# Nanobody variants against a RelE/ParE family toxin

The target is a type II toxin-antitoxin system RelE/ParE family toxin from Flavobacteriaceae.

Target sequence: MSNYRISIEEDAKFDIAEGYDWYSKISEKVSDSFLVQIKKTIEYLEQDPFLFQLIYKNYRQVPVKKFPFVIIYKVETQSVKIYRVFPTKMDPSSKFKILRN

Starting nanobody, numbered sequentially along the chain: EVQLVESGGGVVQPGRSLRLSCAASGFTSPLDTTHWVRQAPGKGLEWIGNINFIGRTHYNPSLKSLVTISRDDSTNTLYLQMNSLRAEDTAIYYCARTKDPGPSNRNPEYFPYWGKGTLVTVSS

All structures and binding effects described here are inferred by computation, not observed in experiments.

1. The first variant carries N52Q in the binder's CDR2, where asparagine only grazes target Y20 and L35. It ranks better than the starting design. Glutamine forms a hydrogen bond to Y20 and rests against L35, probably because its extra methylene brings the amide within reach. Binder R71 also ends up near the like-charged target K13, but the balance is favorable, and N52Q is carried forward.

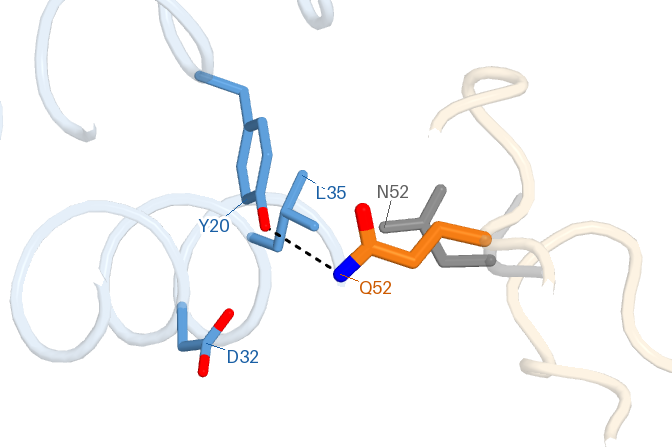
N52Q beside target Y20, D32 and L35, with the old side chain in gray, the new one in orange and target residues in blue. Only one of the repeated predictions is pictured each time, with dashes for its possible hydrogen bonds; the text follows the consensus of the predictions, so the two can differ.

2. This variant combines R56F in CDR2 with D100N and R106Y in CDR3. Binder R56 lies against target Y20 and forms a salt bridge with target D21, D100 brushes target K39, and R106 pairs with target E28. The combination ranks far worse than the best design so far, and no reliable binding pose emerges. Each mutation removes a charge that complements the target, a plausible cost, though their shares cannot be separated.

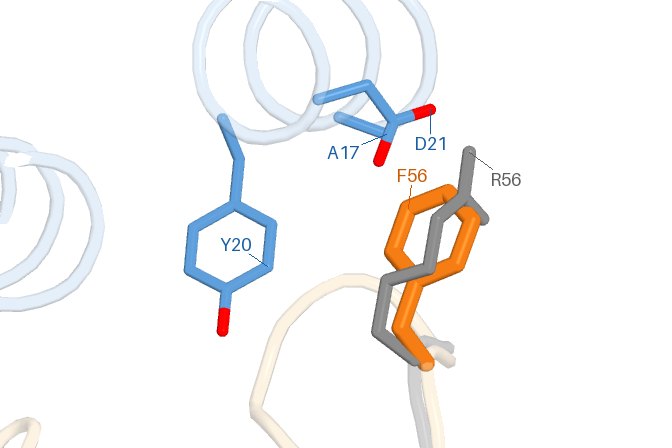
R56F near target A17, Y20 and D21, with the variant laid onto the earlier design's pose.

3. F53M replaces a CDR2 phenylalanine that sits against target I8 and L35. The variant is predicted to bind far worse and cannot be placed on the target with confidence. Methionine is also hydrophobic, but its thin, flexible chain may be a poor substitute for a rigid ring lying between the target's strand and helix.

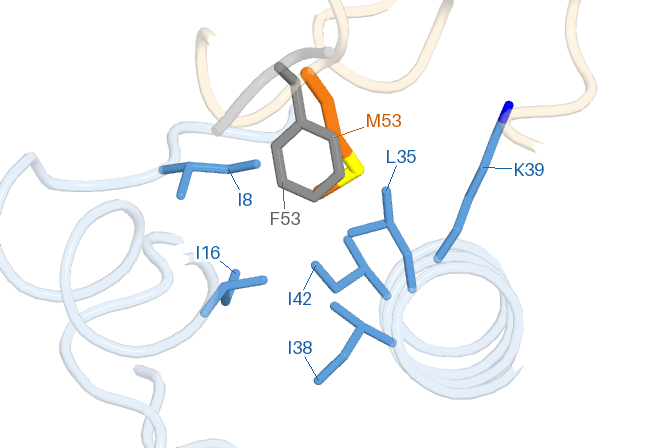
F53M among target I8, I16, L35, I38, K39 and I42.

4. I54V shortens a CDR2 residue that contacts I16, A17, Y20 and L35 on the target's helices. It ranks far lower, with an uncertain pose. Valine keeps the branched shape and lacks just one carbon, which suggests that this hydrophobic patch needs the full reach of isoleucine.

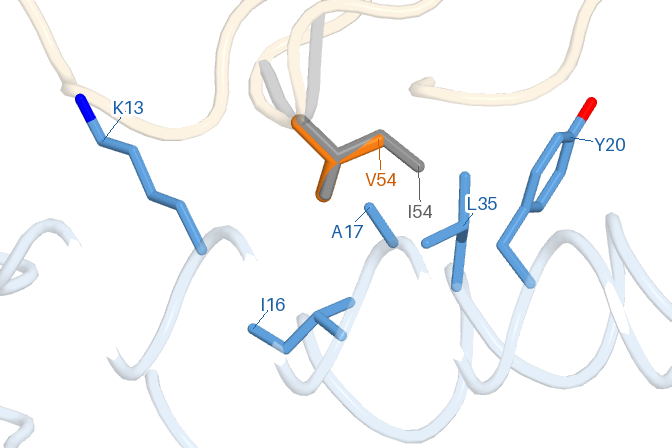
I54V with target K13, I16, A17, Y20 and L35.

5. In CDR1, L31F changes a leucine that touches target I8, K39 and I42. This variant is predicted to bind far better. Phenylalanine keeps those contacts and also reaches target E43. Its flat ring probably fits more closely over the isoleucines and the aliphatic stem of the lysine. L31F joins N52Q in the best design so far.

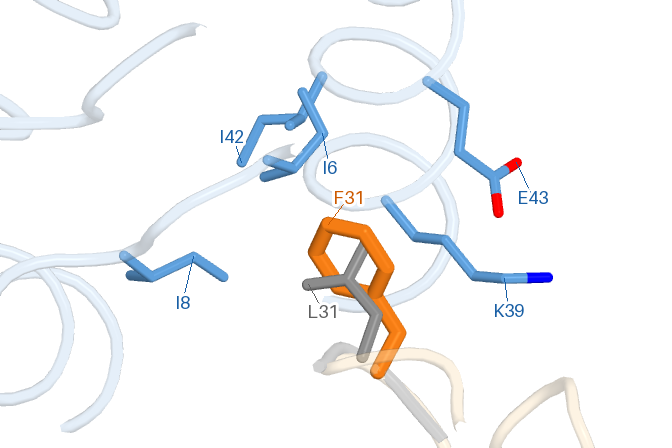
L31F with target I6, I8, K39, I42 and E43.

6. I54L swaps the binder isoleucine facing target I16, A17, Y20 and L35 for its isomer. The result ranks far worse. Leucine leaves that patch and touches target K13 instead. Other contacts shift too: binder P30 and F53 lose target I8, while binder F31 picks up target I38 and binder H58 meets target E28. Since size is unchanged, the position of the branch seems to matter for seating the binder.

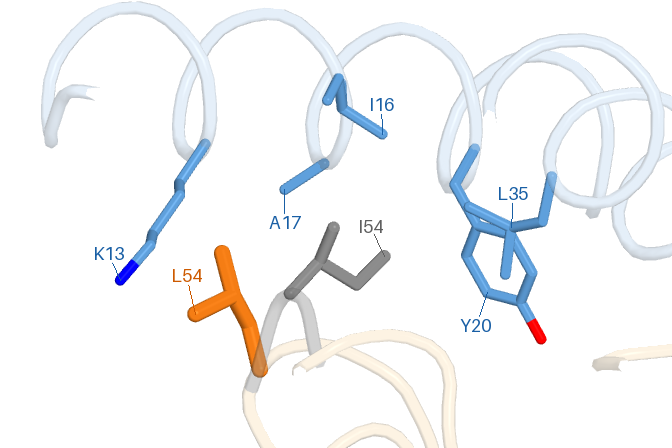
I54L with target K13, I16, A17, Y20 and L35.

7. I54W puts a large aromatic residue in place of the same isoleucine, against target I16, A17, Y20 and L35. Predicted binding is far worse. Tryptophan retains these neighbors and adds target K13, and binder S104 gains a hydrogen bond to target D32. However, binder Q52 and R56 lose their hold on Y20. The bulky ring probably crowds the rest of CDR2 away from that tyrosine.

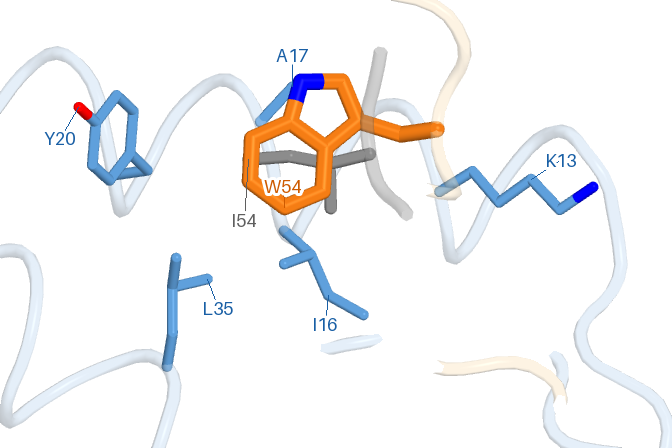
I54W with target K13, I16, A17, Y20 and L35.

8. Here R56K and H58N in CDR2 accompany D100S in CDR3. In the best design so far, R56 contacts target Y20 and D21, H58 hydrogen-bonds to Y20, and D100 forms a salt bridge with target K39. The variant ranks far lower. Lysine preserves the arginine's contacts, but N58 and S100 find no steady partner. Binder Q52 also loses Y20 and binder I54 loses target L35, although S104 bonds to target D32. The changes at 58 and 100 look like the more probable causes, but neither is isolated.

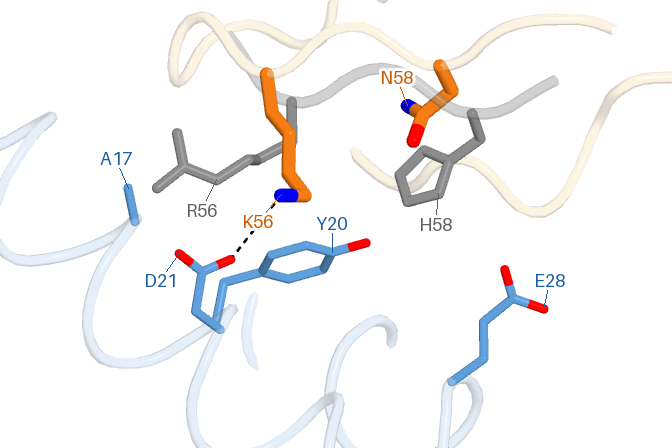
R56K and H58N with target A17, Y20, D21 and E28.

9. R56Y alone replaces the binder arginine that leans on target Y20 and pairs with target D21. It ranks far worse. Tyrosine lies against target A17, Y20 and D21 and hydrogen-bonds to the aspartate, while binder P30 slips off target I8. A neutral hydrogen bond apparently does not make up for the salt bridge, even with the added packing.

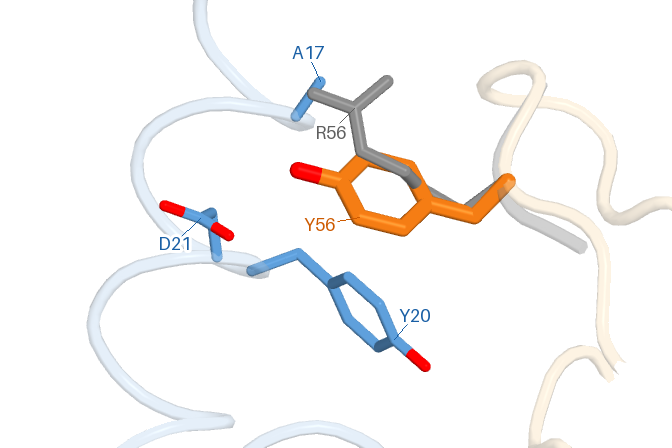
R56Y with target A17, Y20 and D21.

10. R56Y now comes with K99N and D100I in CDR3. Binder R56 contacts target Y20 and D21, while K99 and D100 engage target K39 through a backbone hydrogen bond and a salt bridge, respectively. The set is predicted to bind far worse. Y56 again hydrogen-bonds to D21 and N99 keeps the backbone bond, but I100 only skims K39. Losing both salt bridges may contribute, though R56Y alone already gives a large drop.

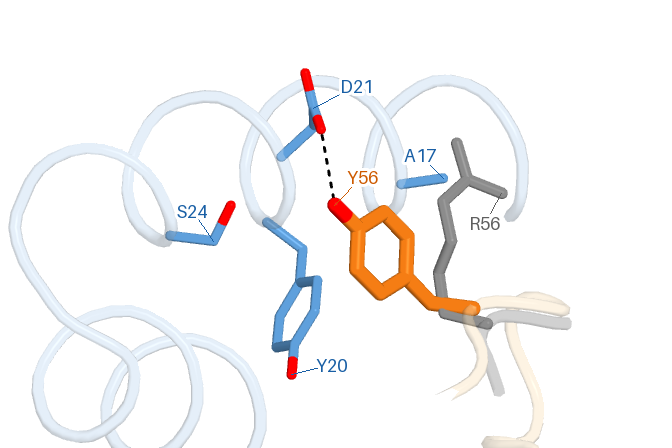
R56Y with target A17, Y20, D21 and S24.

11. K99D reverses the charge of the CDR3 residue that has a backbone hydrogen bond with target K39. The ranking is about the same, and the mutation is not kept. Aspartate makes the same bond, which suggests that the side chain matters little here. A negative charge at this position brings no evident benefit from the nearby target lysine.

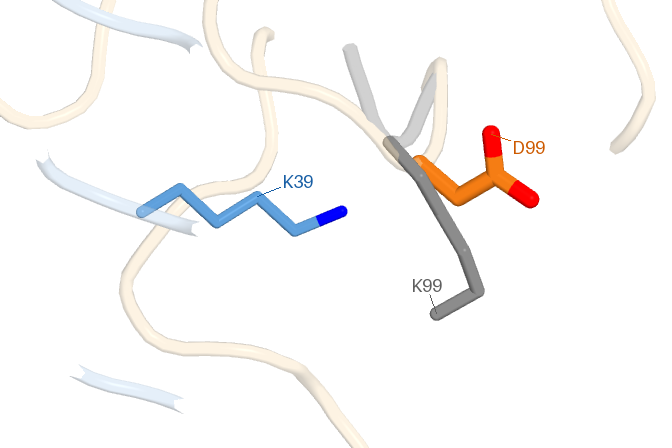
K99D beside target K39.

12. R106Q exchanges the CDR3 arginine that pairs with target E28 for a neutral amide. Predicted binding is essentially unchanged. Glutamine has no lasting contact with the target, so the salt bridge appears dispensable, perhaps because water can satisfy both charges about as well. The best design so far retains R106.

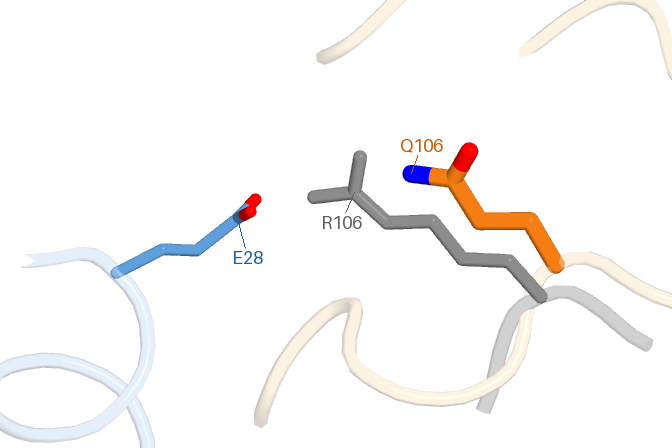
R106Q beside target E28.

13. This variant brings together I54V, K99E and G102Q. Binder I54 covers target I16, A17, Y20 and L35, and in CDR3, K99 and G102 have backbone hydrogen bonds with target K39 and D32, respectively. It ranks lower. Valine touches only I16 and A17, and E99 keeps its backbone bond. Q102 lies against target D32 and V36 in place of the glycine's bond, and binder S104 bonds to D32. The shorter side chain at 54 is a likely cause, given its effect alone, although the contacts do not establish why this drop is milder.

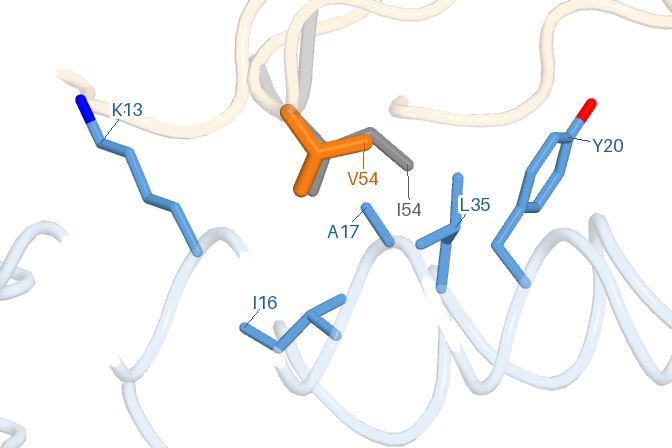
I54V among target K13, I16, A17, Y20 and L35.

14. R56P introduces proline into CDR2, where arginine contacts target Y20 and D21. The variant ranks far worse, and its placement on the target is unresolved. Proline has neither the reach nor the charge to pair with D21, and its constrained backbone may also distort the loop.

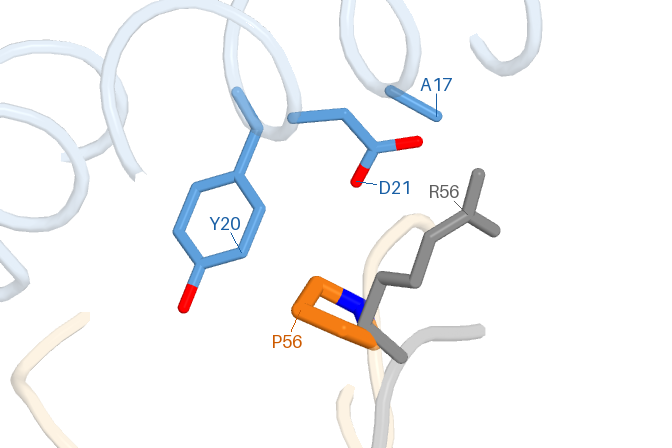
R56P near target A17, Y20 and D21, with the variant superposed on the earlier design's pose.

15. F31T, I54W and P101S alter all three CDRs. Binder F31 touches target I8, K39, I42 and E43; I54 touches target I16, A17, Y20 and L35; and P101 rests on target L35 and V36. Binding is predicted to be far worse, with no dependable model of the complex. I54W is already costly alone, and small polar residues at 31 and 101 may give up further hydrophobic contact.

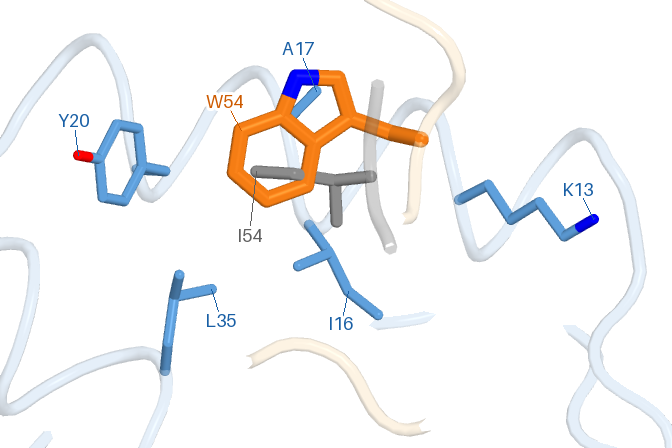
I54W among target K13, I16, A17, Y20 and L35.

16. F31W, F53T and P101V are made together. Binder F31 lies against target I8, K39, I42 and E43, F53 against target I8 and L35, and P101 against target L35 and V36. This variant ranks far lower and yields no trustworthy pose. Removing the ring at 53 is a plausible cause, in line with F53M, but the other mutations may contribute as well.

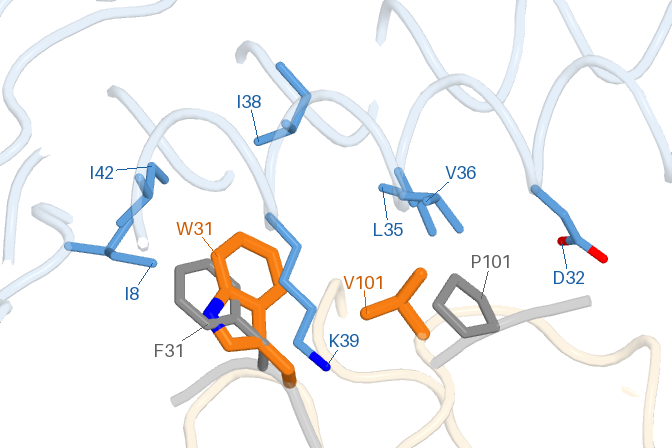
F31W and P101V with target I8, D32, L35, V36, I38, K39 and I42.

17. Q52L and R56K in CDR2 are combined with P103S in CDR3. Binder Q52 touches and hydrogen-bonds to target Y20, R56 contacts target Y20 and D21, and P103 makes only glancing contact with target D32. The variant ranks higher. Serine hydrogen-bonds to target Y20, E28 and D32, with a backbone bond to D32 as well, and neighboring binder S104 also bonds to D32. L52 still lies against Y20 without the hydrogen bond, and K56 keeps both the Y20 contact and the D21 salt bridge. The new polar network could explain the gain, though no mutation is tested alone. All three are carried forward.

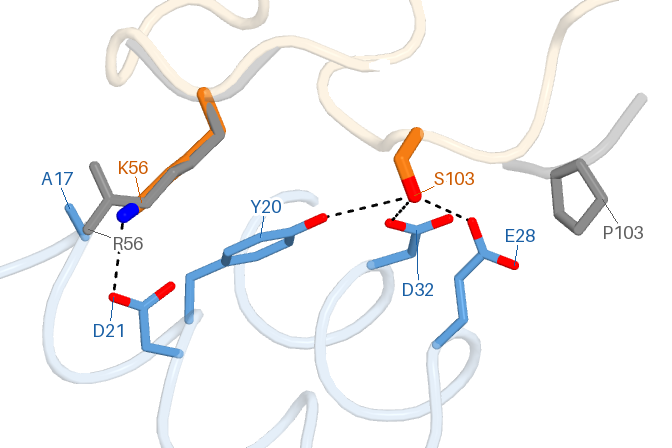
P103S and R56K with target A17, Y20, D21, E28 and D32, with the old binder laid onto the new pose.

18. H58W enlarges a CDR2 histidine that now only brushes target Y20. It ranks about level with the best design so far and is not adopted. Tryptophan both lies against Y20 and hydrogen-bonds to it, so the contacts alone do not explain the lack of improvement.

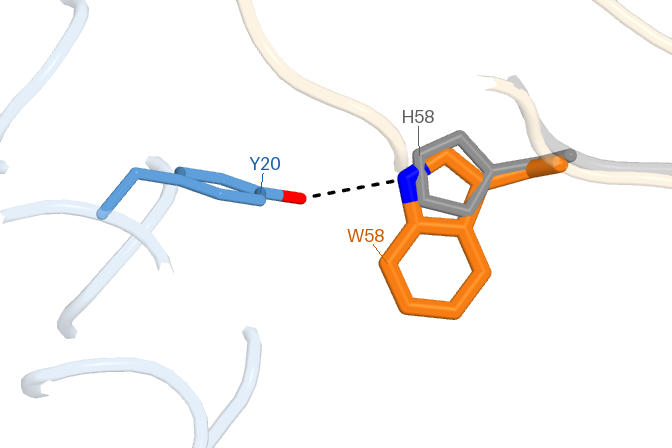
H58W beside target Y20.

19. This variant carries F31W, P101V and R106V. Binder F31 contacts target I8, K39 and I42, P101 contacts target L35, V36 and K39, and R106 pairs with target E28. It is predicted to bind far worse. W31 and V101 keep the same neighbors, V106 loses E28, and binder S104 loses its hydrogen bond to target D32. Because R106Q gives up the same salt bridge at little cost, an oversized ring at 31 or a CDR3 loosened by the loss of proline seems a likelier cause, but the effects are not separated.

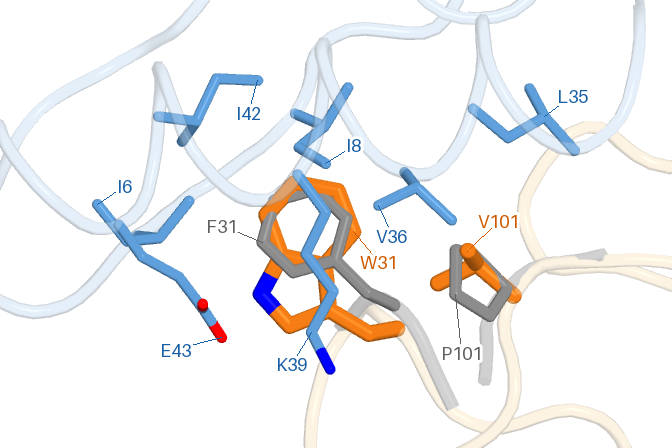
F31W and P101V with target I6, I8, L35, V36, K39, I42 and E43.

The best design overall is variant 17, which differs from the start by L31F, N52L, R56K and P103S. It ranks far better than the starting nanobody, and its interface is predicted with confidence.

Final sequence: EVQLVESGGGVVQPGRSLRLSCAASGFTSPFDTTHWVRQAPGKGLEWIGNILFIGKTHYNPSLKSLVTISRDDSTNTLYLQMNSLRAEDTAIYYCARTKDPGSSNRNPEYFPYWGKGTLVTVSS

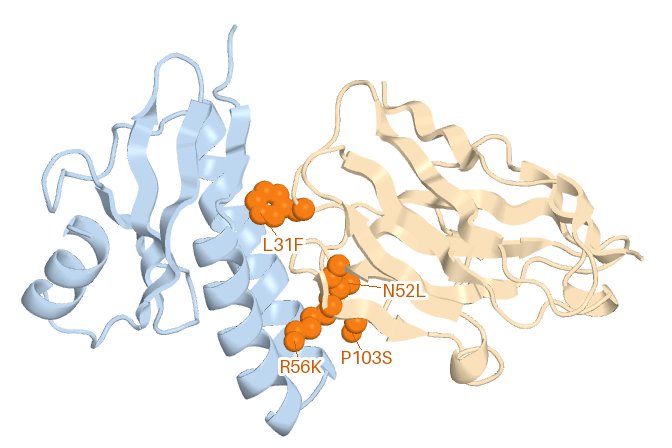
The whole final complex, with the target in pale blue, the binder in pale orange and side chains that differ from the start as orange spheres.

For this target, the predictions favor a closely fitted hydrophobic center. Phenylalanine at binder position 31 covers target I8, K39 and I42, and another at 53 spans target I8, I16 and L35. Position 54 calls for isoleucine against target I16, A17, Y20 and L35, since shorter, differently branched and bulkier replacements all rank far lower on their own. Proline at 101 covers target L35 and V36 and is the safer choice, although it is only replaced alongside other mutations.

Around that center, the predictions favor a positive residue at binder position 56 to pair with target D21, and a side chain at 52 that reaches target Y20, either glutamine or, in the best combination, leucine. That combination also has serines at 103 and 104 offering hydrogen bonds to target D32. Every variant that replaces binder D100, near target K39, ranks far lower, but none isolates its role. Binder positions 58, 99 and 106 look more tolerant, as the single mutations tried there change little. The changes to avoid are reshaping position 54, removing the ring at 53 and giving up the charge at 56, even when the replacement touches more of the target.